Engineering a minibinder against endoribonuclease YbeY

Target, bacterial YbeY: MKKIIIHSNSDYEVPKKKYCISIVKNILKHQKIKKYDINIIFTSDIYVSDLKKEFFSKDQWTDVIAFPMNVDNNTIEGEIYISMPTAKENAEKYNQKYEKEVARLIIHGSLHLLGYADDTSKQKKEMSNLEEILLNETKWEDLFE

Starting binder, 67 residues: SLAEDILRSIYERYLRRAESEEERRAVRAVYEEGLAEIRRLRSEGVSLRTVLRARQRFGEIMARARQ

Co-folded model of the target and the binder:
């Protein structure tokens, strides 16, 4: 199985499917993953914050959630939910290009599906370093074009 | 709808991983309940909650089948 499906509601401009798929495939290639079934969902901030509170017992404002179904080490399956309004707000707040922030969230969610965590300072640093490397390998400037 | 498309994708994934007819029947029942609820709802945000509740139930079914 080699499937990456992009879902979005009509209320938000979403990244071009080919670039989203390219980002994820690059990550999977680095990890030598041959079998995958991944959904990427671009949705509103209200939905992501509510989902994280309800399903993870965390009352944290957030812009991405990953739901892995990892039943074995050779197949990556799951969903990534990305809040587009939160990504836009954070890009402005941290003086980052919107396209770059969205690409970073796709990478962040993909790393979570691969089993990376960010609960500790060490894990957060490892995650951030990987994100930077993978982000430099993408044409995030073209994400919406 | 978006919620229906996502629910179907998740359902098909769990159905593919099902190892018994009992498990497949339970997964299908959860899917049909979720689909009916989404079709009753008029809010995308509430419909996504229905999707994730169904996902949680799919996971519970699979966990019980593996015990």
């Amino acid at each position: 199985m080699k499937k990456i499906i992009i879902h979005s509601n009509s209320d938000y401009e979403v990244p071009k499917k080919k670039y989203c798929i390219s980002i994820v495939k690059n990550i999977l290639k680095h990890q030598k993953i041959k079998k995958y079934d991944i959904n990427i969902i671009f949705t509103s901030d209200i939905y992501v914050s509510d989902l994280k509170k309800e399903f993870f017992s965390k009352d944290q404002w957030t812009d991405v959630i990953a739901f892995p179904m990892n039943v074995d080490n050779n197949t990556i399956e799951g969903e990534i939910y990305i809040s587009m309004p939160t990504a836009k707000e954070n890009a402005e707040k941290y003086n980052q290009k919107y396209e770059k922030e969205v690409a970073r969230l796709i990478i962040h969610g993909s790393l979570h599906l691969l089993g990376y965590a960010d609960d500790t300072s060490k894990q957060k640093k490892e995650m951030s370093n990987l994100e930077e490397i993978l982000l430099n390998e993408t044409k995030w400037e073209d994400l919406f074009e | 709808s978006l919620a229906e498309d996502i629910l179907r994708s998740i359902y098909e994934r769990y159905l593919r991983r099902a190892e018994s007819e009992e498990e497949r029947r339970a997964v299908r029942a959860v899917y049909e309940e979720g689909l009916a609820e989404i079709r009753r709802l008029r809010s995308e945000g509430v419909s996504l909650r229905t999707v994730l509740r169904a996902r949680q139930r799919f996971g519970e079914i699979m966990a019980r089948a593996r015990q």

The site spans a set of target strands and a neighbouring helix. Binder helix 1 lays Leu2 and Ile6 against the strands around target His7, while its Arg13, Arg16 and Arg17 meet an acidic patch that includes target Asp37, Glu77 and Glu79. Binder helix 3 sets Leu52 into a hydrophobic cluster of target Leu51, Phe55, Phe67 and Tyr81.

All structures and binding effects here are computed with a model of the interface, not measured. Each candidate makes replacements in the baseline, the best binder so far.

Glu44Phe + Leu48Arg is predicted to weaken binding greatly. Glu44 has no steady partner in the starting binder, and Leu48 only grazes target Thr43 and Leu51. Putting a charge near that leucine may be costly, but the candidate cannot be placed reliably, and neither replacement can be singled out.

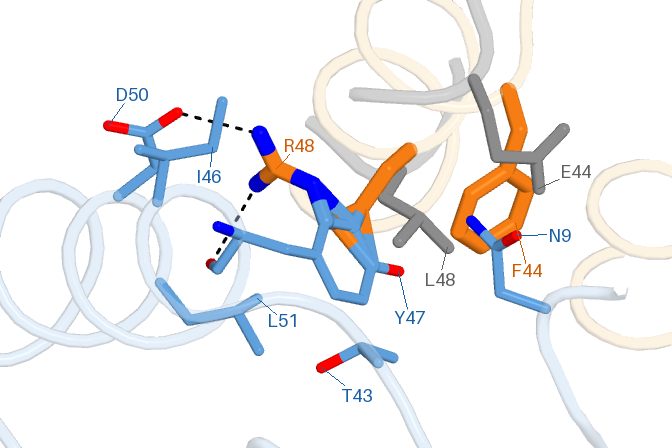
Glu44Phe + Leu48Arg near target Thr43, Tyr47 and Leu51, with old side chains gray, new ones orange and target residues blue. Here and below, any dashes link polar atoms that lie close in one sampled model; the discussion ignores those that don't recur across predictions.

Ile6Asn + Arg55Lys also gives a large predicted loss. Asn6 stays against target His7 and Ile41 and adds a hydrogen bond to Tyr81, but a polar amide probably suits this surface less than isoleucine. Lys55 keeps the salt bridge to target Glu79 while losing arginine's hydrogen bond to the Phe67 backbone.

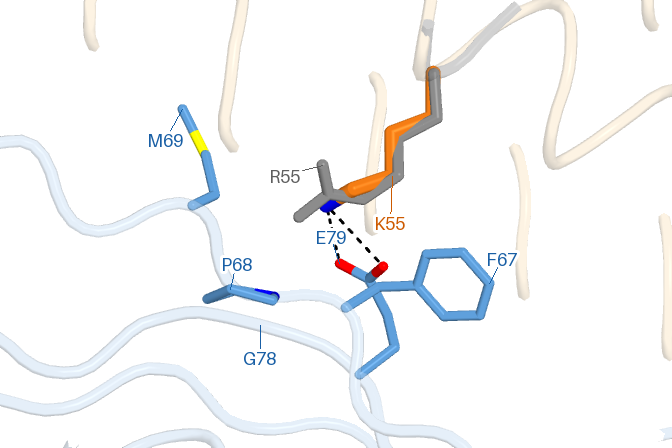
Arg55Lys beside target Phe67 and Glu79.

Leu2Phe + Gly45Arg + Arg55Lys is predicted to strengthen binding, and all three enter the baseline. The larger Phe2 keeps leucine's contacts and extends to target Ile41 and Thr43. Where glycine only brushes target Tyr47, Arg45 lies against Asp45 and Tyr47 and pairs with Asp50. Credit cannot be divided, but the presence of Lys55 here suggests that Asn6 is the previous candidate's main liability.

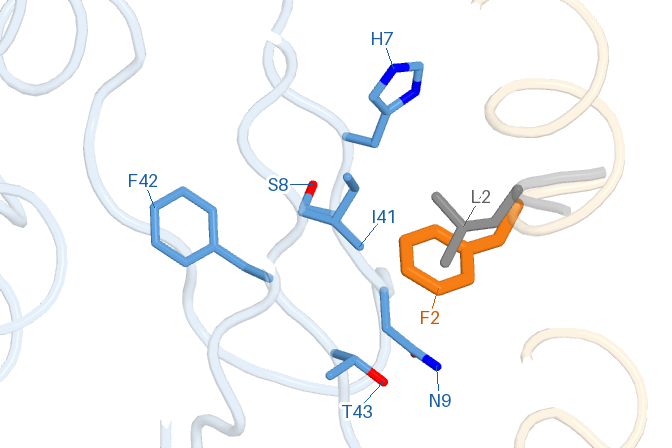
Leu2Phe among target His7, Asn9, Ile41 and Thr43.

Arg45Met produces a large predicted loss. Methionine retains the contacts with target Asp45 and Tyr47 and even reaches Leu51, but cannot form the salt bridge to Asp50. Beside these acidic residues, positive charge appears to be worth more than extra nonpolar contact.

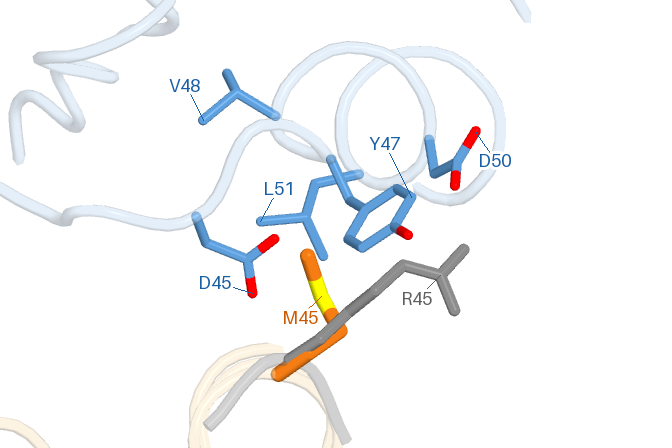
Arg45Met near target Asp45, Tyr47, Asp50 and Leu51.

Lys55Ile is predicted to weaken binding. Lysine rests its hydrocarbon stem on target Phe67 and offers its charge to Glu79. The shorter, neutral isoleucine does neither and merely skims target Phe56 and Tyr81, which probably accounts for the loss.

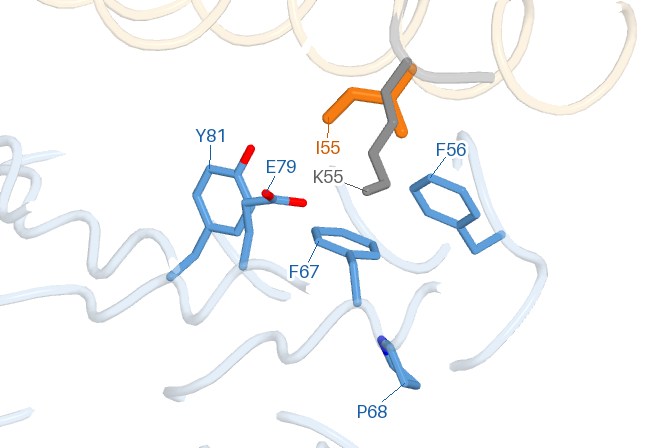
Lys55Ile with target Phe56, Phe67, Glu79 and Tyr81.

With Val46Asp + Leu52Met + Lys55Asn, the predicted loss is large. Position 46 has no stable contact before or after. Met52 picks up target Phe56 but leaves Leu51 and Tyr81, while Asn55 keeps target Phe67 and gives up Glu79. Both the altered packing and the missing salt bridge may contribute.

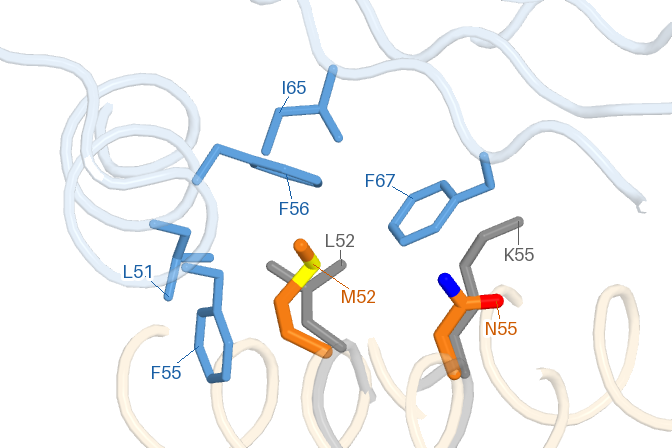
Leu52Met + Lys55Asn near target Leu51, Phe55, Phe56 and Phe67, with the old binder laid onto the new pose.

Arg16Ala + Arg45Ile + Lys55Tyr is predicted to weaken binding sharply. It removes the charges that pair with target Asp37, Asp50 and Glu79, respectively. That is a plausible cause on so acidic a surface, although the modelled complex is too uncertain to show what the new side chains do.

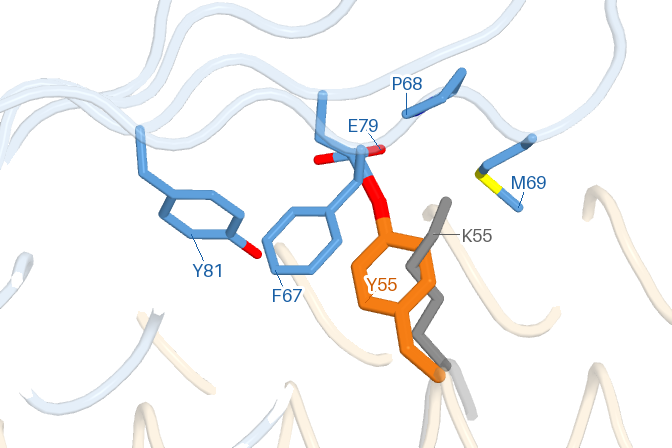
Lys55Tyr near target Phe67, Glu79 and Tyr81.

Ile10Asn brings a large predicted loss. Isoleucine's packing against target Glu79 gives way to a hydrogen bond, and the contacts of binder Arg13 and Arg17 shift. Polar groups must shed water to meet, so the new bond may not repay the lost packing.

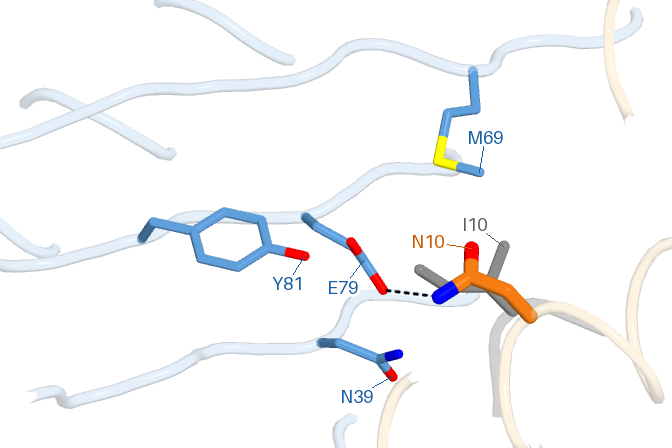
Ile10Asn with target Asn39, Met69 and Glu79.

Arg57Gln yields a predicted gain and joins the baseline. Neither side chain at this helix 3 position touches the target consistently, so the contacts do not explain the result.

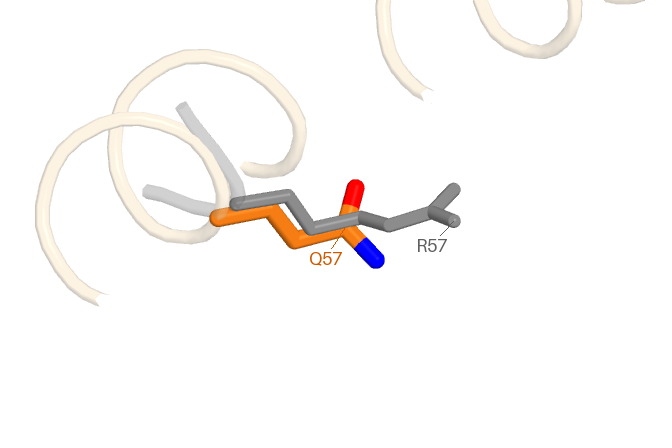
Arg57Gln, with no target residue close enough to draw.

Ile10Ala is predicted to weaken binding greatly. A methyl group replaces the branched chain that rests on target Glu79, and no dependable binding mode emerges. Together with Ile10Asn, this suggests that position 10 needs both bulk and nonpolar character.

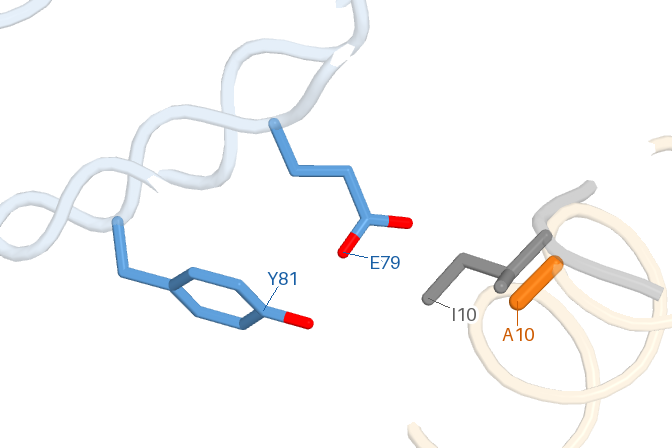
Ile10Ala near target Glu79 and Tyr81.

Arg53Tyr leaves predicted binding about the same, so Arg53 stays. Both side chains lean on target Phe55, which seems to accept an aromatic ring as readily as arginine's long chain.

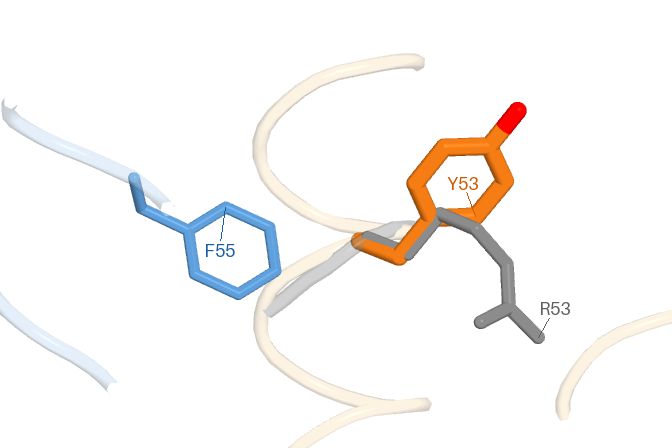
Arg53Tyr beside target Phe55.

Glu44Pro likewise makes little predicted difference and is not kept. In the current baseline, Glu44 hydrogen-bonds to target Asn9, Thr43 and Ser44. Proline loses these bonds, but there may be compensation as binder Arg13 gains a hydrogen bond to target Asn39 and Arg17 a salt bridge to target Asp72.

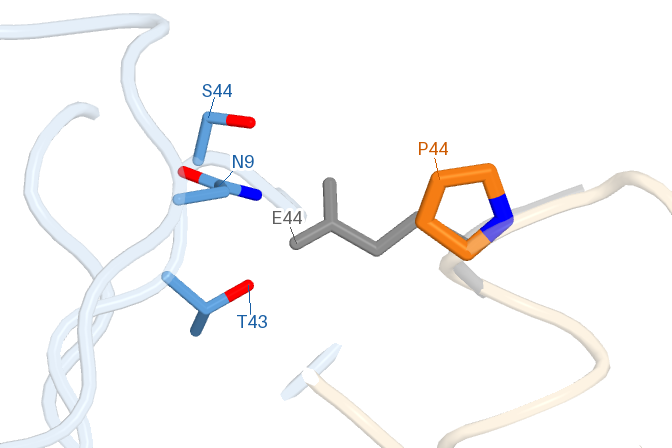
Glu44Pro near target Asn9, Thr43 and Ser44.

For Ile6Phe, a large loss is predicted. The ring keeps target His7 and Ile41 and reaches Glu79 and Tyr81, yet binder Ser9 loses its hydrogen bond to target Asn39, and Lys55 comes away from target Phe67. The added bulk may disturb its neighbours, so touching more of the target need not mean a better fit.

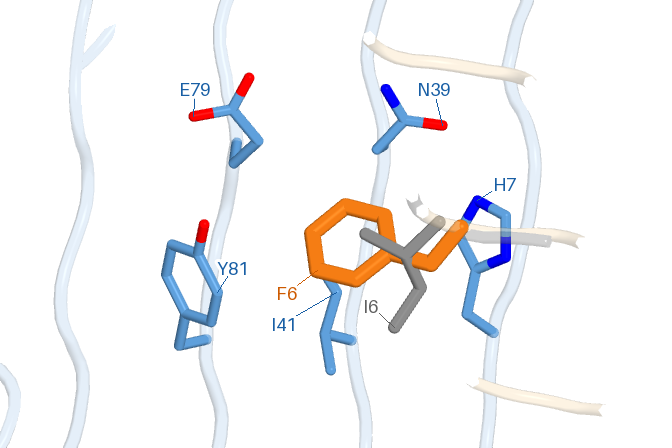
Ile6Phe among target His7, Ile41, Glu79 and Tyr81.

Phe2His + Arg49Phe is predicted to weaken binding severely. A smaller, more polar ring replaces the one covering target His7 and Ile41, and position 49 loses the charge that pairs with target Glu54. Either could matter, and the candidate's placement is too uncertain to interpret.

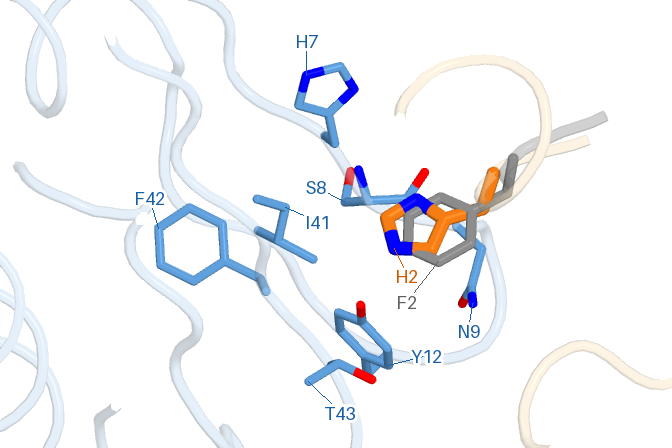
Phe2His near target His7, Asn9 and Ile41.

Phe2Lys + Lys55Gln gives another large predicted loss. It trades the aromatic ring beside target Ile41 for a charged chain and removes the charge that position 55 offers target Glu79. With no trustworthy structure for the complex, both remain possible causes.

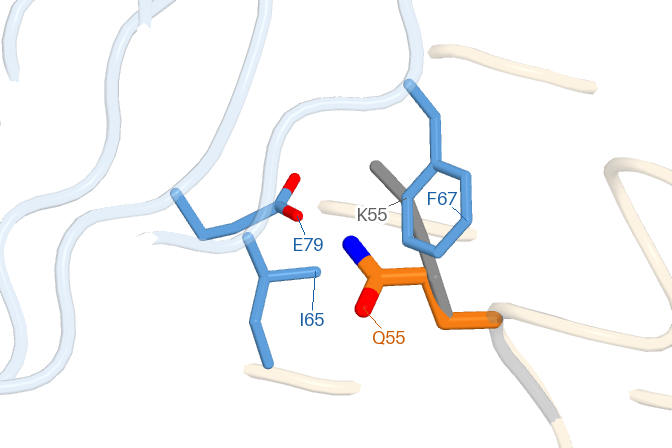
Lys55Gln near target Ile65, Phe67 and Glu79, with the candidate laid onto the earlier design's pose.

Ile10Arg + Arg17Gln is predicted to weaken binding greatly. Arginine might seem a natural partner for target Glu79, but it displaces the isoleucine packed there, while Gln17 cannot reproduce the salt bridge to target Glu77. The new contacts cannot be assigned, though the result fits a nonpolar preference at position 10.

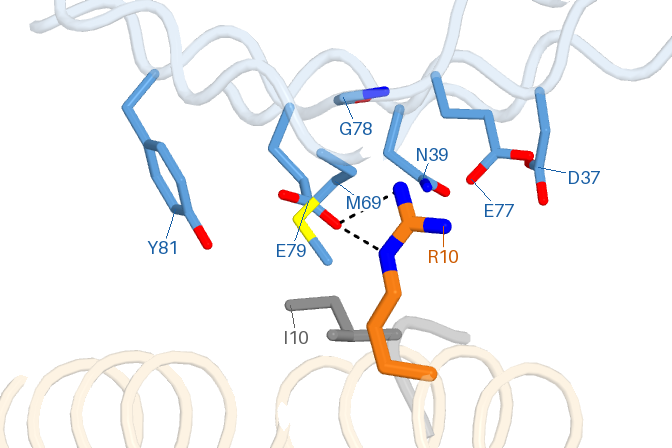
Ile10Arg near target Asn39, Glu77 and Glu79.

Val51Ile + Leu52Phe brings a predicted gain, and both are carried forward. Position 51 only grazes target Tyr81 in either form. Phe52 keeps target Leu51, Phe55 and Tyr81 and adds Ile65 and Phe67 relative to the baseline. Fuller packing of this aromatic-rich cluster is a likely explanation, although neither replacement is tested alone.

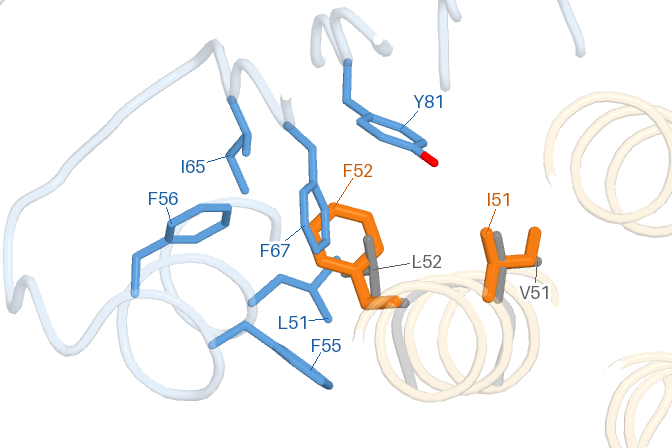
Val51Ile + Leu52Phe with target Leu51, Phe55, Ile65, Phe67 and Tyr81.

Val46Asp leaves predicted binding essentially unchanged, and valine is retained. Neither residue holds a contact with the target. This suggests that the earlier loss with Val46Asp + Leu52Met + Lys55Asn arises from one or both of the other replacements.

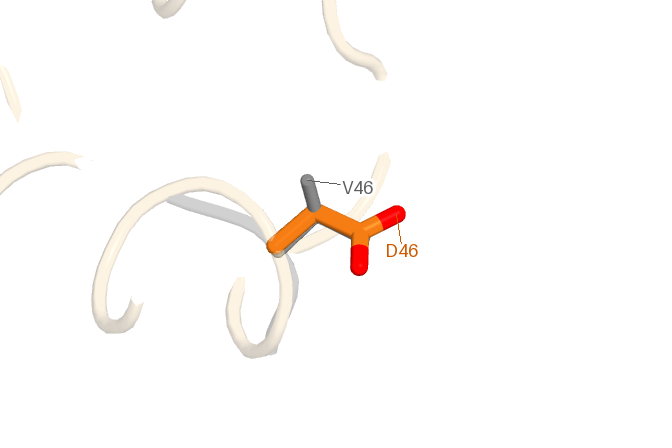
Val46Asp, with no target residue within drawing range.

Asp5Asn has no appreciable predicted effect and is not adopted. Acid and amide alike only brush target His7, so the charge here seems to matter little.

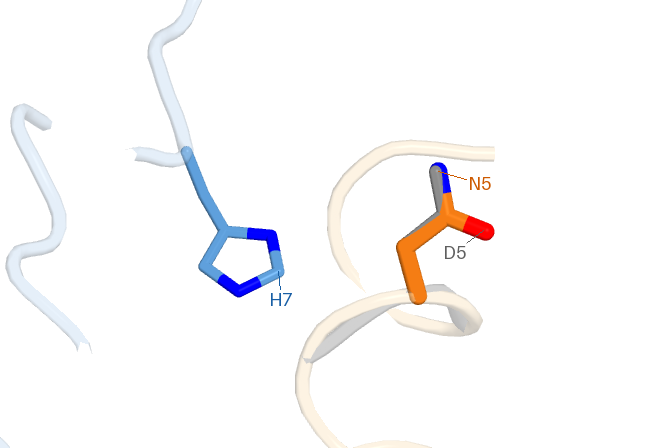
Asp5Asn beside target His7.

The best design carries Leu2Phe + Gly45Arg + Val51Ile + Leu52Phe + Arg55Lys + Arg57Gln. It shows a large predicted gain over the start, and its interface is modelled with confidence.

Final binder: SFAEDILRSIYERYLRRAESEEERRAVRAVYEEGLAEIRRLRSERVSLRTIFRAKQQFGEIMARARQ

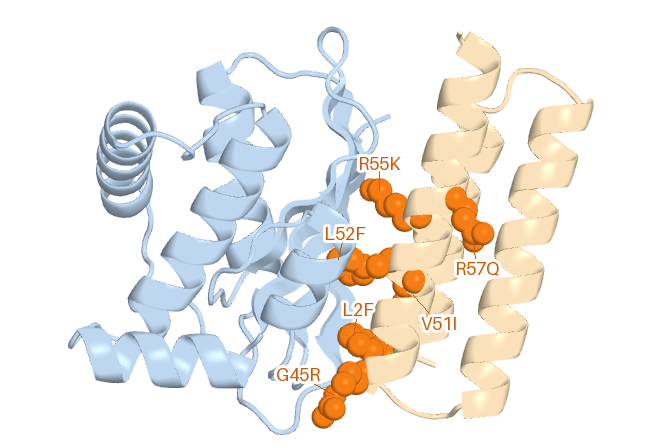
The final complex, with the target pale blue, the binder pale orange and side chains that differ from the start as orange spheres.

Against YbeY, the predictions favor fitted hydrophobic side chains bordered by positive charges. On binder helix 1, that means an aromatic Phe2 over target His7, Ile41 and Thr43, with medium-sized nonpolar residues at positions 6 and 10. Binder Arg13, Arg16 and Arg17 engage the acidic patch, though their separate contributions are untested. On helix 3, the favored design has Phe52 in the hydrophobic cluster and long basic side chains around it: Arg45 by target Asp45 and Asp50, Arg49 by target Glu54, and Lys55 across target Phe67 to Glu79.

Binder positions 5, 44, 46 and 53 tolerate the single replacements tried, and glutamine is preferred to arginine at 57 for no evident reason. The predictions argue against removing the charge at 45 or 55, enlarging Ile6, shrinking Ile10, or putting polar side chains at 2, 6 or 10, even where a new hydrogen bond can form.